Mutating a minibinder against Rhynchospora glutathione S-transferase

The target was glutathione S-transferase from Rhynchospora, with the sequence: MLQEAREAFKTLEQALGSKNFFGGDQIGYLDLAIGWYAFWIPIYEEIESVSIVDNKNAPLLKAWFAKILDVDMIKTSLPPRDKVYEFSKHLQAHWRNASPLK

The starting binder had the sequence: SLAELMIKLIEKDKKLTKRVIKKAPPKGSKARKAALKLVDIFDDQELDVIRKNPDSFSKEEAEVVELMAKFKAKVLKNN

Modelled complex:
Amino acid sequence: MLQEAREAFKTLEQALGSKNFFGGDQIGYLDLAIGWYAFWIPIYEEIESVSIVDNKNAPLLKAWFAKILDVDMIKTSLPPRDKVYEFSKHLQAHWRNASPLK
Amino acid sequence: SLAELMIKLIEKDKKLTKRVIKKAPPKGSKARKAALKLVDIFDDQELDVIRKNPDSFSKEEAEVVELMAKFKAKVLKNN
């Protein structure tokens, strides 16, 4: 599961290339579809003590995380990080207990 | 509430979503397949946990996750 996620993010980094956004100078299709992960993946990594997207394996995508979260439409629509962190912690505890994920 | 924020994002983005769908990458592209893989890994499995444990999650938490998963699936799968 984690290796598949790392591979998917590497593929997305290749599609991003040197662009600011997947849509070029402004947000596009993929930016809307996966923009949530820019907020949530760092939280997931913190809870699980893993690395999925970092400067070693996906430096351009990591930079995109910061850029997409600074877009007004996204920034003003994000929920409080503390609530998402508590929710994710709760959800992933159930995930580990209910199903062996590998 | 978190659910209200996500609903507003989806509703306010209808015109933008329609415009960006016209310029979406091809359906079989590696980028779209990778985005769908992430939804499968994280979002769809999260929904399964919530639906199987309704007493452990607030109604608001469940609604936010379902709305986000539906939005992503609509954008990724219908185009």
């Amino acid at each position: 599961m984690l290796q598949e996620a790392r591979e998917a993010f590497k593929t997305l980094e290749q599609a991003l290339g040197s662009k600011n956004f997947f849509g070029g100078d402004q947000i596009g299709y993929l930016d809307l579809a996966i923009g949530w992960y820019a907020f949530w993946i760092p939280i997931y990594e913190e809870i699980e003590s893993v690395s999925i997207v970092d400067n070693k394996n996906a430096p351009l995508l990591k930079a995109w995380f910061a850029k997409i979260l600074d877009v007004d439409m996204i920034k003003t629509s994000l929920p409080p990080r503390d609530k998402v962190y508590e929710f994710s912690k709760h959800l992933q505890a159930h995930w580990r207990n209910a199903s062996p994920l590998k | 509430s978190l659910a209200e924020l996500m609903i507003k994002l989806i509703e306010k983005d209808k015109k933008l979503t329609k415009r960006v769908i016209k310029k979406a990458p091809p359906k079989g592209s590696k980028a779209r397949k990778a985005a769908l893989k992430l939804v499968d890994i994280f979002d769809d499995q999260e929904l399964d946990v919530i639906r199987k444990n309704p007493d452990s999650f607030s109604k608001e938490e469940a609604e936010v996750v379902e709305l986000m998963a539906k939005f992503k699936a609509k954008v990724l799968k219908n185009n």

All structures and effects on binding described here came from computational prediction, and none was measured.

The A31L variant's predicted grip on the target was no tighter or looser than the starting design's. In the binder's second helix, A31 had only grazed target T11, L12, A15 and L30. Leucine reached far enough to pack against A15 and L30, but filling that space brought no evident benefit, and the starting design remained the incumbent.

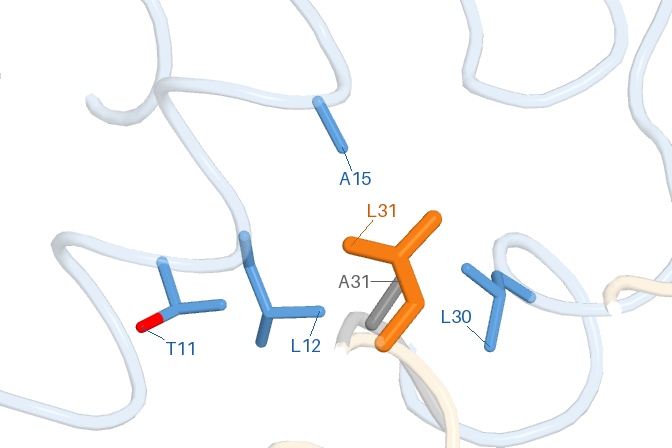
A31L beside target T11, L12, A15 and L30, with the old side chain in gray, the new one in orange and target residues in blue. Dashes in these pictures mark polar contacts in a single prediction; the text goes by what most predictions agree on, which may be fewer bonds.

When L16F was introduced, the computed verdict for binding was no change. This first-helix leucine lay against target I27 and M73, and phenylalanine kept I27 while exchanging M73 for L32. It looked like an even trade of hydrophobic partners, and it was not kept.

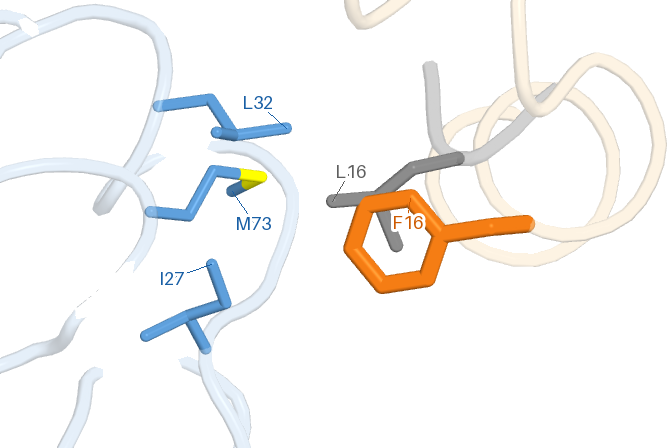
L16F with target I27, L32 and M73.

The R32K+S56T variant was predicted to keep about the incumbent's affinity. Binder R32, in the second helix, had packed on target Y29 and hydrogen-bonded to it, whereas the shorter lysine hardly reached it. In the loop before the third helix, threonine replaced S56's backbone hydrogen bond to target H90 with a hydrogen bond to H94, against which both residues packed. Binder K37 also left target A8. These changes may have been minor or may have offset each other, and the incumbent stood.

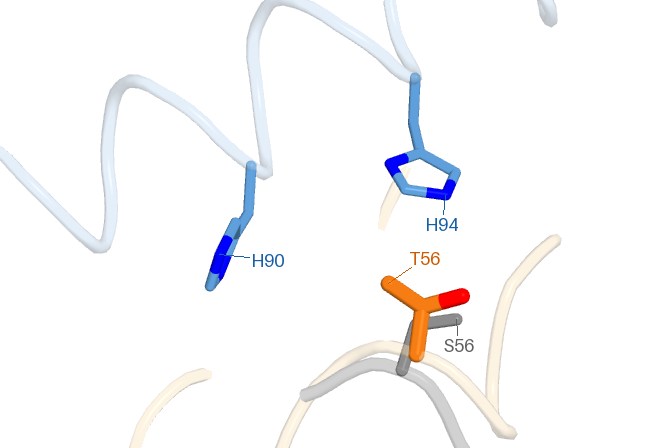
S56T with target H90 and H94.

The V49T+F71Y variant's modelled grip was tighter than before, and it became the incumbent. Binder V49, late in the second helix, sat against target L91, H94 and W95. Threonine has nearly the same shape, so it preserved that packing while adding a hydrogen bond to W95. In the third helix, Y71 only brushed target L32, as F71 had. The new hydrogen bond was the more visible explanation, but neither mutation was tried alone, so the credit belonged to the pair.

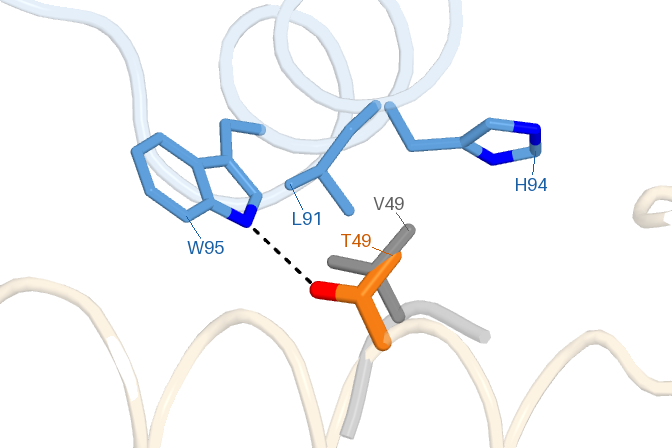
V49T with target L91, H94 and W95.

With L2P+Q45R, the prediction for binding was essentially unchanged. Near the binder's N-terminus, proline kept L2's contact with target W36 but gave up P79. In the second helix, arginine lay against target W95 as Q45 had, and also reached M1, while neighboring binder E46 moved from target W95 to F87. The rearrangement yielded no net gain and was dropped.

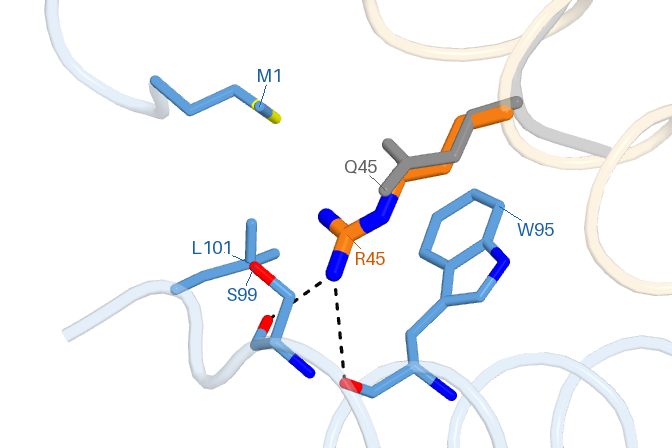
Q45R with target M1, W95, S99 and L101.

The L38F+Q45F variant was predicted to lose a great deal of affinity and was discarded. Binder L38, in the middle of the second helix, had nestled among target A5, A8, F9 and Y37, with a backbone hydrogen bond to Y37, while Q45 rested on W95. The variant could not be placed reliably on the target, so there were no new contacts to read. A rigid ring might have crowded the space around L38, but either phenylalanine could have been responsible.

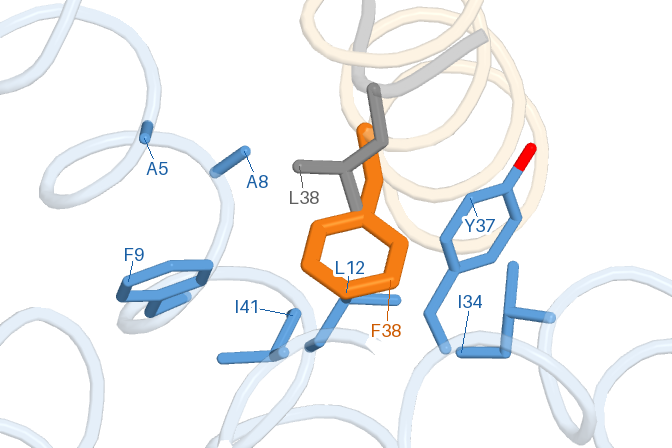
L38F with target A5, A8, F9, L12, I34, Y37 and I41.

The A35R+L38I variant's computed grip was looser than the incumbent's, and it too was set aside. Arginine, in the second helix, packed on target A33 and I34, where alanine had made only glancing contacts. Isoleucine retained target A8, F9 and Y37 and picked up L12, but lost A5 and the backbone hydrogen bond to Y37. Binder F42 also came off Y37, and L76 off A33, though E61 and V64 gained contacts with target H90 and F87. Branching closer to the backbone may have seated the helix less well against Y37, but the bulky arginine could not be excluded.

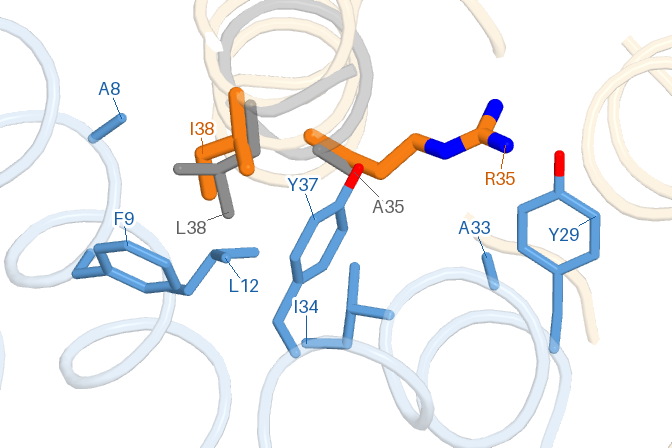
L38I and A35R with target A8, F9, L12, Y29, A33, I34 and Y37.

When Q45L was introduced, the predicted verdict was a large improvement, and this variant became the incumbent, with T49 and Y71 carried along. Glutamine had packed on target W95. Leucine packed on both M1 and W95 and made a backbone hydrogen bond to W95, and a nonpolar side chain plausibly suited that methionine and tryptophan better than an amide did. Arginine had also reached both, in a variant that gained nothing, so reach alone seemed insufficient.

The whole binder also shifted. In its first helix, M6 met target F87, and T17 and V20 settled on A33, while V20 left L32 and the loop residues A24 and P25 left Y29. Some of the benefit probably came from this new seating.

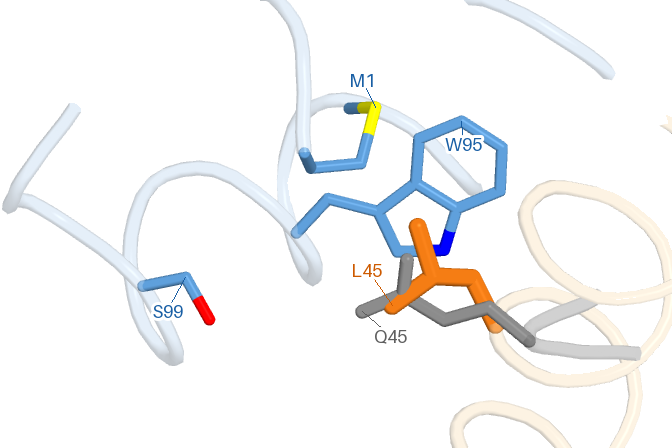
Q45L with target M1, W95 and S99.

The I41L+E61N variant was expected to lose much of that affinity and was not kept. In the second helix, leucine preserved I41's packing on target M1 and E4 and added A5. In the third, E61 had packed on target F87 and H90 and hydrogen-bonded to H90, but the shorter, neutral asparagine held only F87. Despite new contacts elsewhere, binder M6, T17 and I21 came away from target F87, A33 and L30, respectively. The loss of H90 was the more obvious suspect, though this pair alone could not settle it.

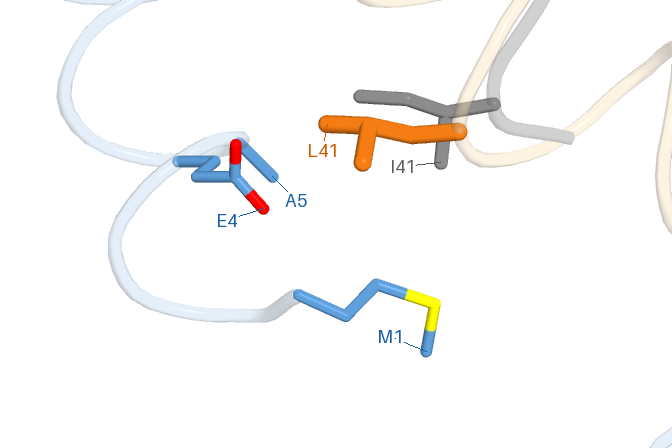
I41L with target M1, E4 and A5.

The L38S+K74I variant's predicted grip was far looser, and the incumbent stayed. No dependable bound arrangement emerged. Serine would have left a small polar group where L38 filled the hydrophobic space among target A5, A8, F9 and Y37, and isoleucine replaced a third-helix lysine that rested on target S77. Every variant that altered L38 had fared worse, which suggested that leucine fitted well there, although each carried another mutation too.

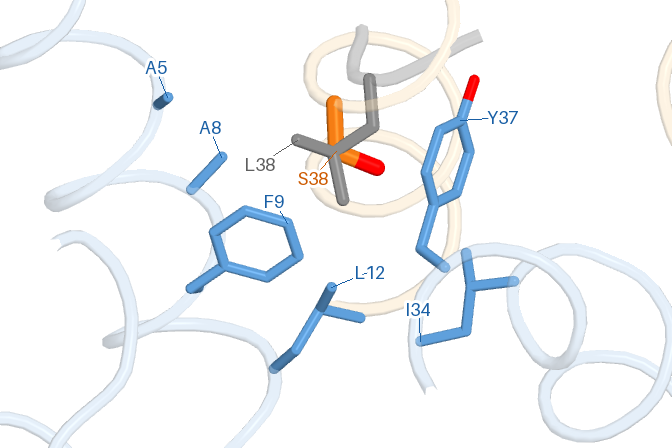
L38S with target A5, A8, F9, L12, I34 and Y37.

With K52S+E61N, the computed verdict was severe impairment, and the pair was rejected. Binder position 52, at the end of the second helix, had no lasting contact with the target as either lysine or serine. N61 again kept target F87 and lost H90. The binder shifted, giving up the contacts of M6 with target F87 and of T17 and V20 with A33, and new ones such as a hydrogen bond from binder R19 to target Q26 did not compensate. Suspicion of E61N grew.

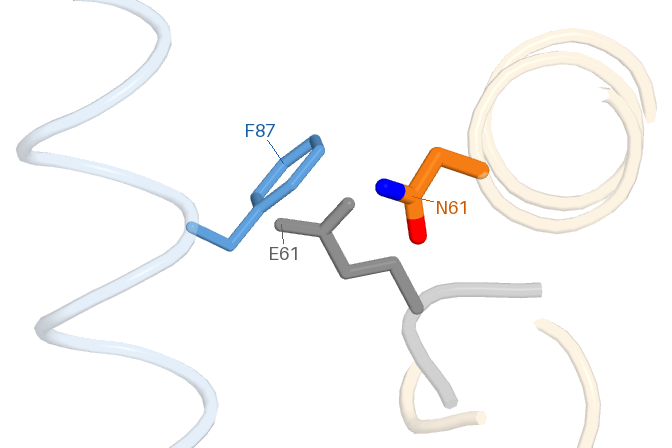
E61N with target F87, the old binder superimposed on the new pose.

The I41L+F42E variant was predicted to hold roughly the incumbent's affinity and did not replace it. L41 again added target A5. Its second-helix neighbor F42 had packed on target A5, Y37, W40 and I41; glutamate retained Y37 and W40 and hydrogen-bonded to W36 and Y37. Tryptophan and tyrosine can both donate hydrogen bonds, which may explain why a carboxylate was tolerated in such aromatic surroundings. Farther along, binder T49 let go of target W95, while L45 gained L91, and N53 and S56 engaged H94.

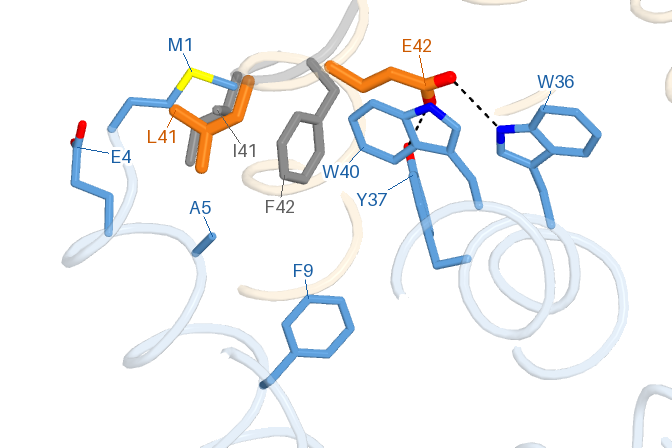
F42E and I41L with target M1, E4, A5, F9, W36, Y37 and W40.

The F42E+K52S variant's modelled grip was likewise about the same, leaving the incumbent in place. E42 made the same hydrogen bonds to target W36 and Y37, and S52 stayed clear of the target. Binder T49 again lost W95 as N53 gained a hydrogen bond to target H94. Since both I41L and K52S could appear without a net penalty, they seemed less likely to have caused the earlier losses.

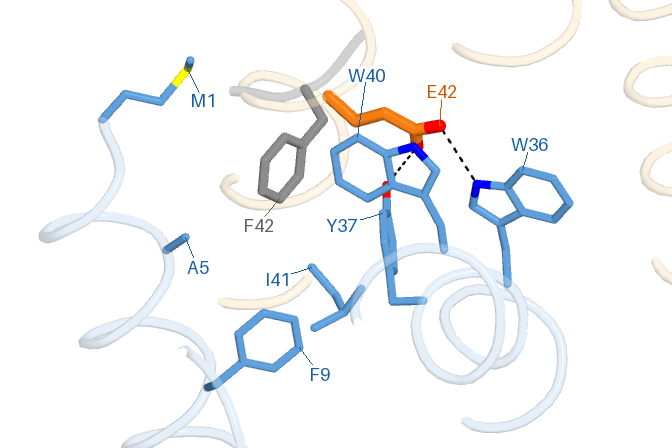
F42E with target M1, A5, F9, W36, Y37, W40 and I41.

When F42E+E61N was introduced, the predicted verdict was no real change, and the pair was not adopted. E42 again bonded to target W36 and Y37. N61 lacked glutamate's hydrogen bond to target H90, but this time it stayed packed against both F87 and H90, and binder S56 added a backbone hydrogen bond to H90 and packing on H94. Binder E46 lost target L91, and T49 its hydrogen bond to W95. Perhaps E42 steadied an arrangement in which H90 could be held by other means.

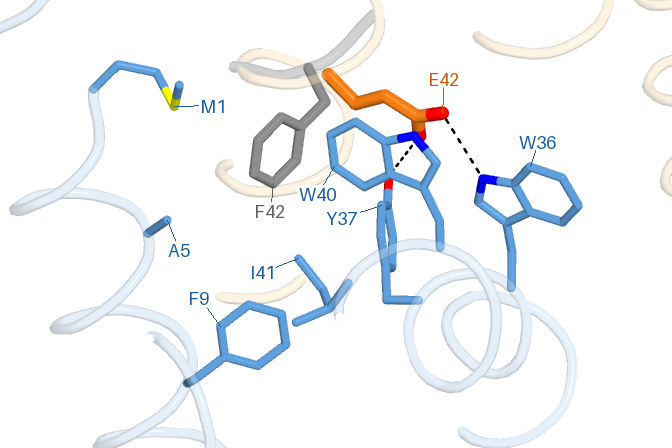
F42E with target M1, A5, F9, W36, Y37, W40 and I41.

The E61N variant, with no accompanying mutation, was predicted to lose affinity heavily and was discarded. Asparagine touched target F87 but no longer H90. The binder slid toward its earlier seating, with V20 back on target L32 and A24 and P25 back on Y29, and lost the first-helix contacts that Q45L had brought. E61N was thus sufficient for the damage, and F42E had apparently masked it. Across these variants, the loss appeared whenever position 61 parted from H90 altogether.

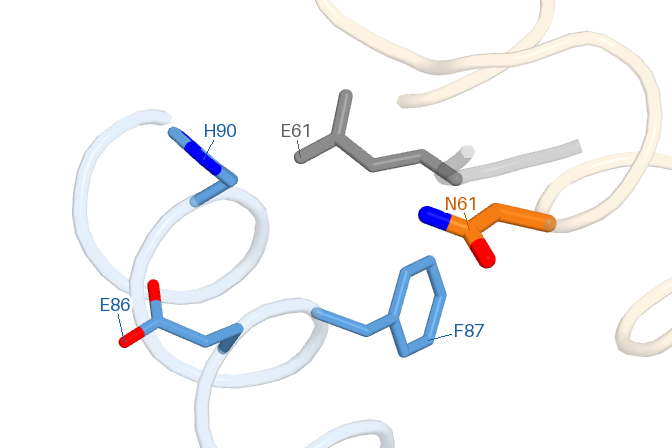
E61N with target E86, F87 and H90.

The K30P variant's computed grip was much looser, so the incumbent held. Lysine and proline both merely skimmed target T11, and the local contacts explained little. Proline restricts the backbone and lacks an amide hydrogen, so it may have disturbed the start of the second helix. The binder shifted, and M6, T17 and V20 again lost their places on target F87 and A33.

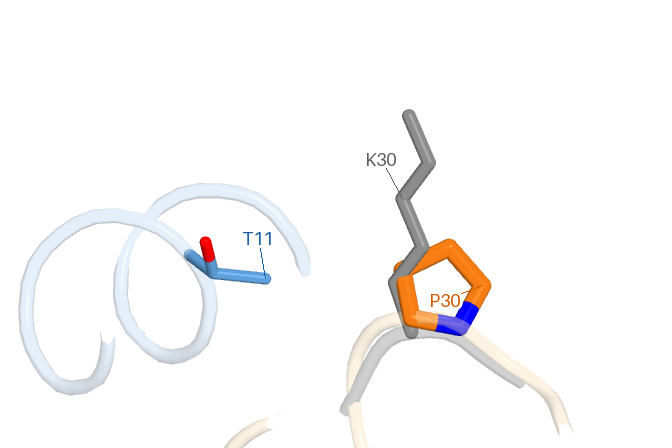
K30P with target T11.

With M68Q, the verdict for binding was a large predicted impairment, and the mutation was dropped. From the third helix, M68 had spanned target W36 and F87, its flexible, nonpolar side chain well suited to aromatic rings. Glutamine, similar in length but polar, made no persistent target contact. The binder moved and shed the same first-helix contacts, suggesting that methionine helped hold the whole arrangement.

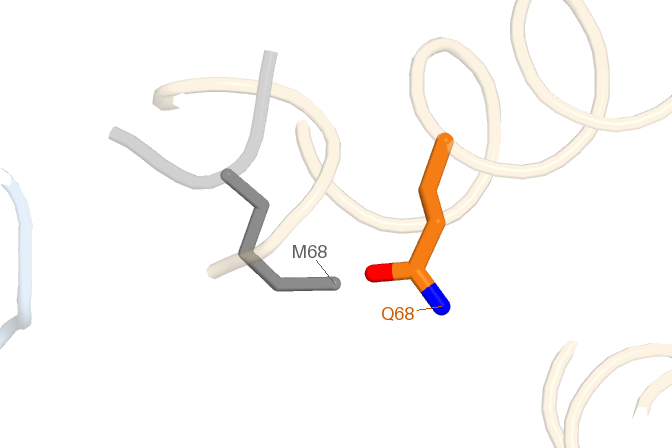
M68Q, with the old binder superimposed on the new pose and no target residue near enough to draw.

The L45I variant was expected to lose a great deal of affinity and was rejected. Isoleucine still packed on target M1 and W95, but the backbone hydrogen bond to W95 disappeared. The binder shifted, returning A24 and P25 to target Y29 and pulling M6 off F87 and T17 and V20 off A33. Since the two side chains are equally large and similarly hydrophobic, leucine's particular shape appeared to matter.

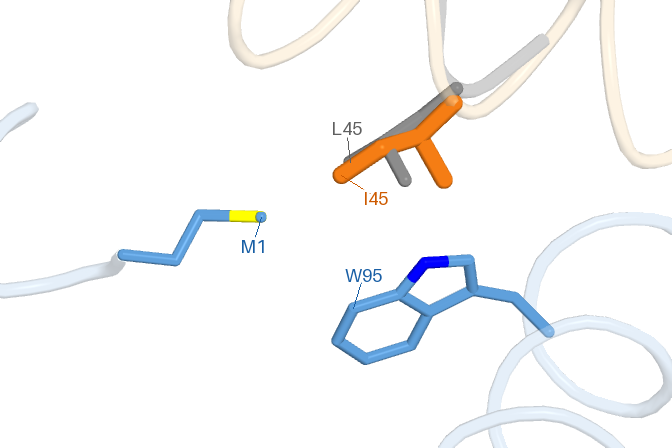
L45I with target M1 and W95.

The V39T variant's predicted grip was far looser, and it was not kept. Binder V39, in the second helix, had made a backbone hydrogen bond to target Y37, which T39 scarcely touched, and binder A24 lost target L30. These modest changes did not fully account for so large a drop. The same substitution had been part of a gain at position 49, where the hydroxyl found a target partner; here it found none.

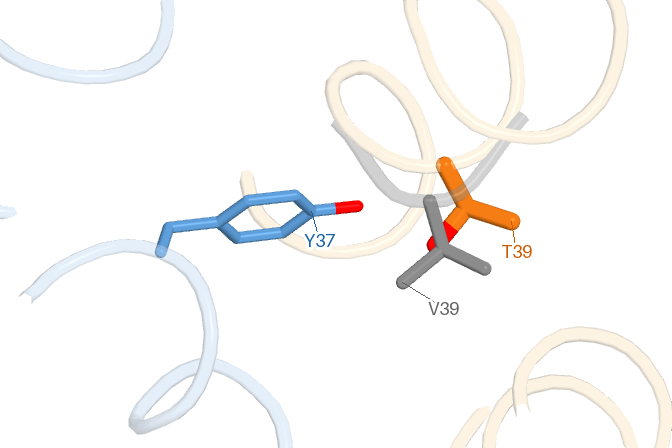
V39T with target Y37.

The best design overall was V49T+F71Y+Q45L, predicted to bind far better than the start and with a confidently modelled interface. Its sequence was: SLAELMIKLIEKDKKLTKRVIKKAPPKGSKARKAALKLVDIFDDLELDTIRKNPDSFSKEEAEVVELMAKYKAKVLKNN

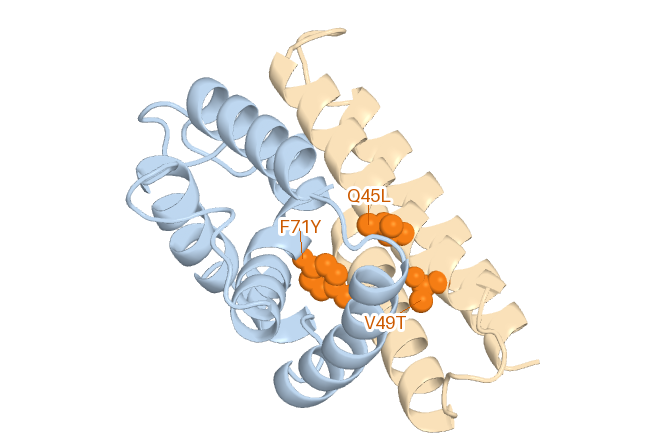
The final complex, with the target pale blue, the binder pale orange and the side chains that differ from the start shown as orange spheres.

The predictions favored a binder whose second helix lay closely along the target's hydrophobic and aromatic residues. They favored leucine at binder 45 against target M1 and W95 and, less directly, leucine at 38 among A5, A8, F9 and Y37, with valine at 39 preserving a backbone hydrogen bond to Y37. Threonine at 49 and tyrosine at 71 were favored as a pair, the former hydrogen-bonding to target W95 and the latter finally resting on W36, I74, S77 and L78. In the third helix, the preferences were for glutamate at 61 to hold target H90 and methionine at 68 to span W36 and F87. Binder 42 accommodated either aromatic packing or a hydrogen-bonding glutamate, and extra bulk at 16 or 31 bought nothing.

The predictions argued against proline at binder 30, threonine at 39, isoleucine at 45, glutamine at 68 and, unless E42 accompanied it, asparagine at 61. Many of the large losses also pulled the first helix off target F87 and A33, so the favored design was one whose side chains preserved the seating of the whole binder.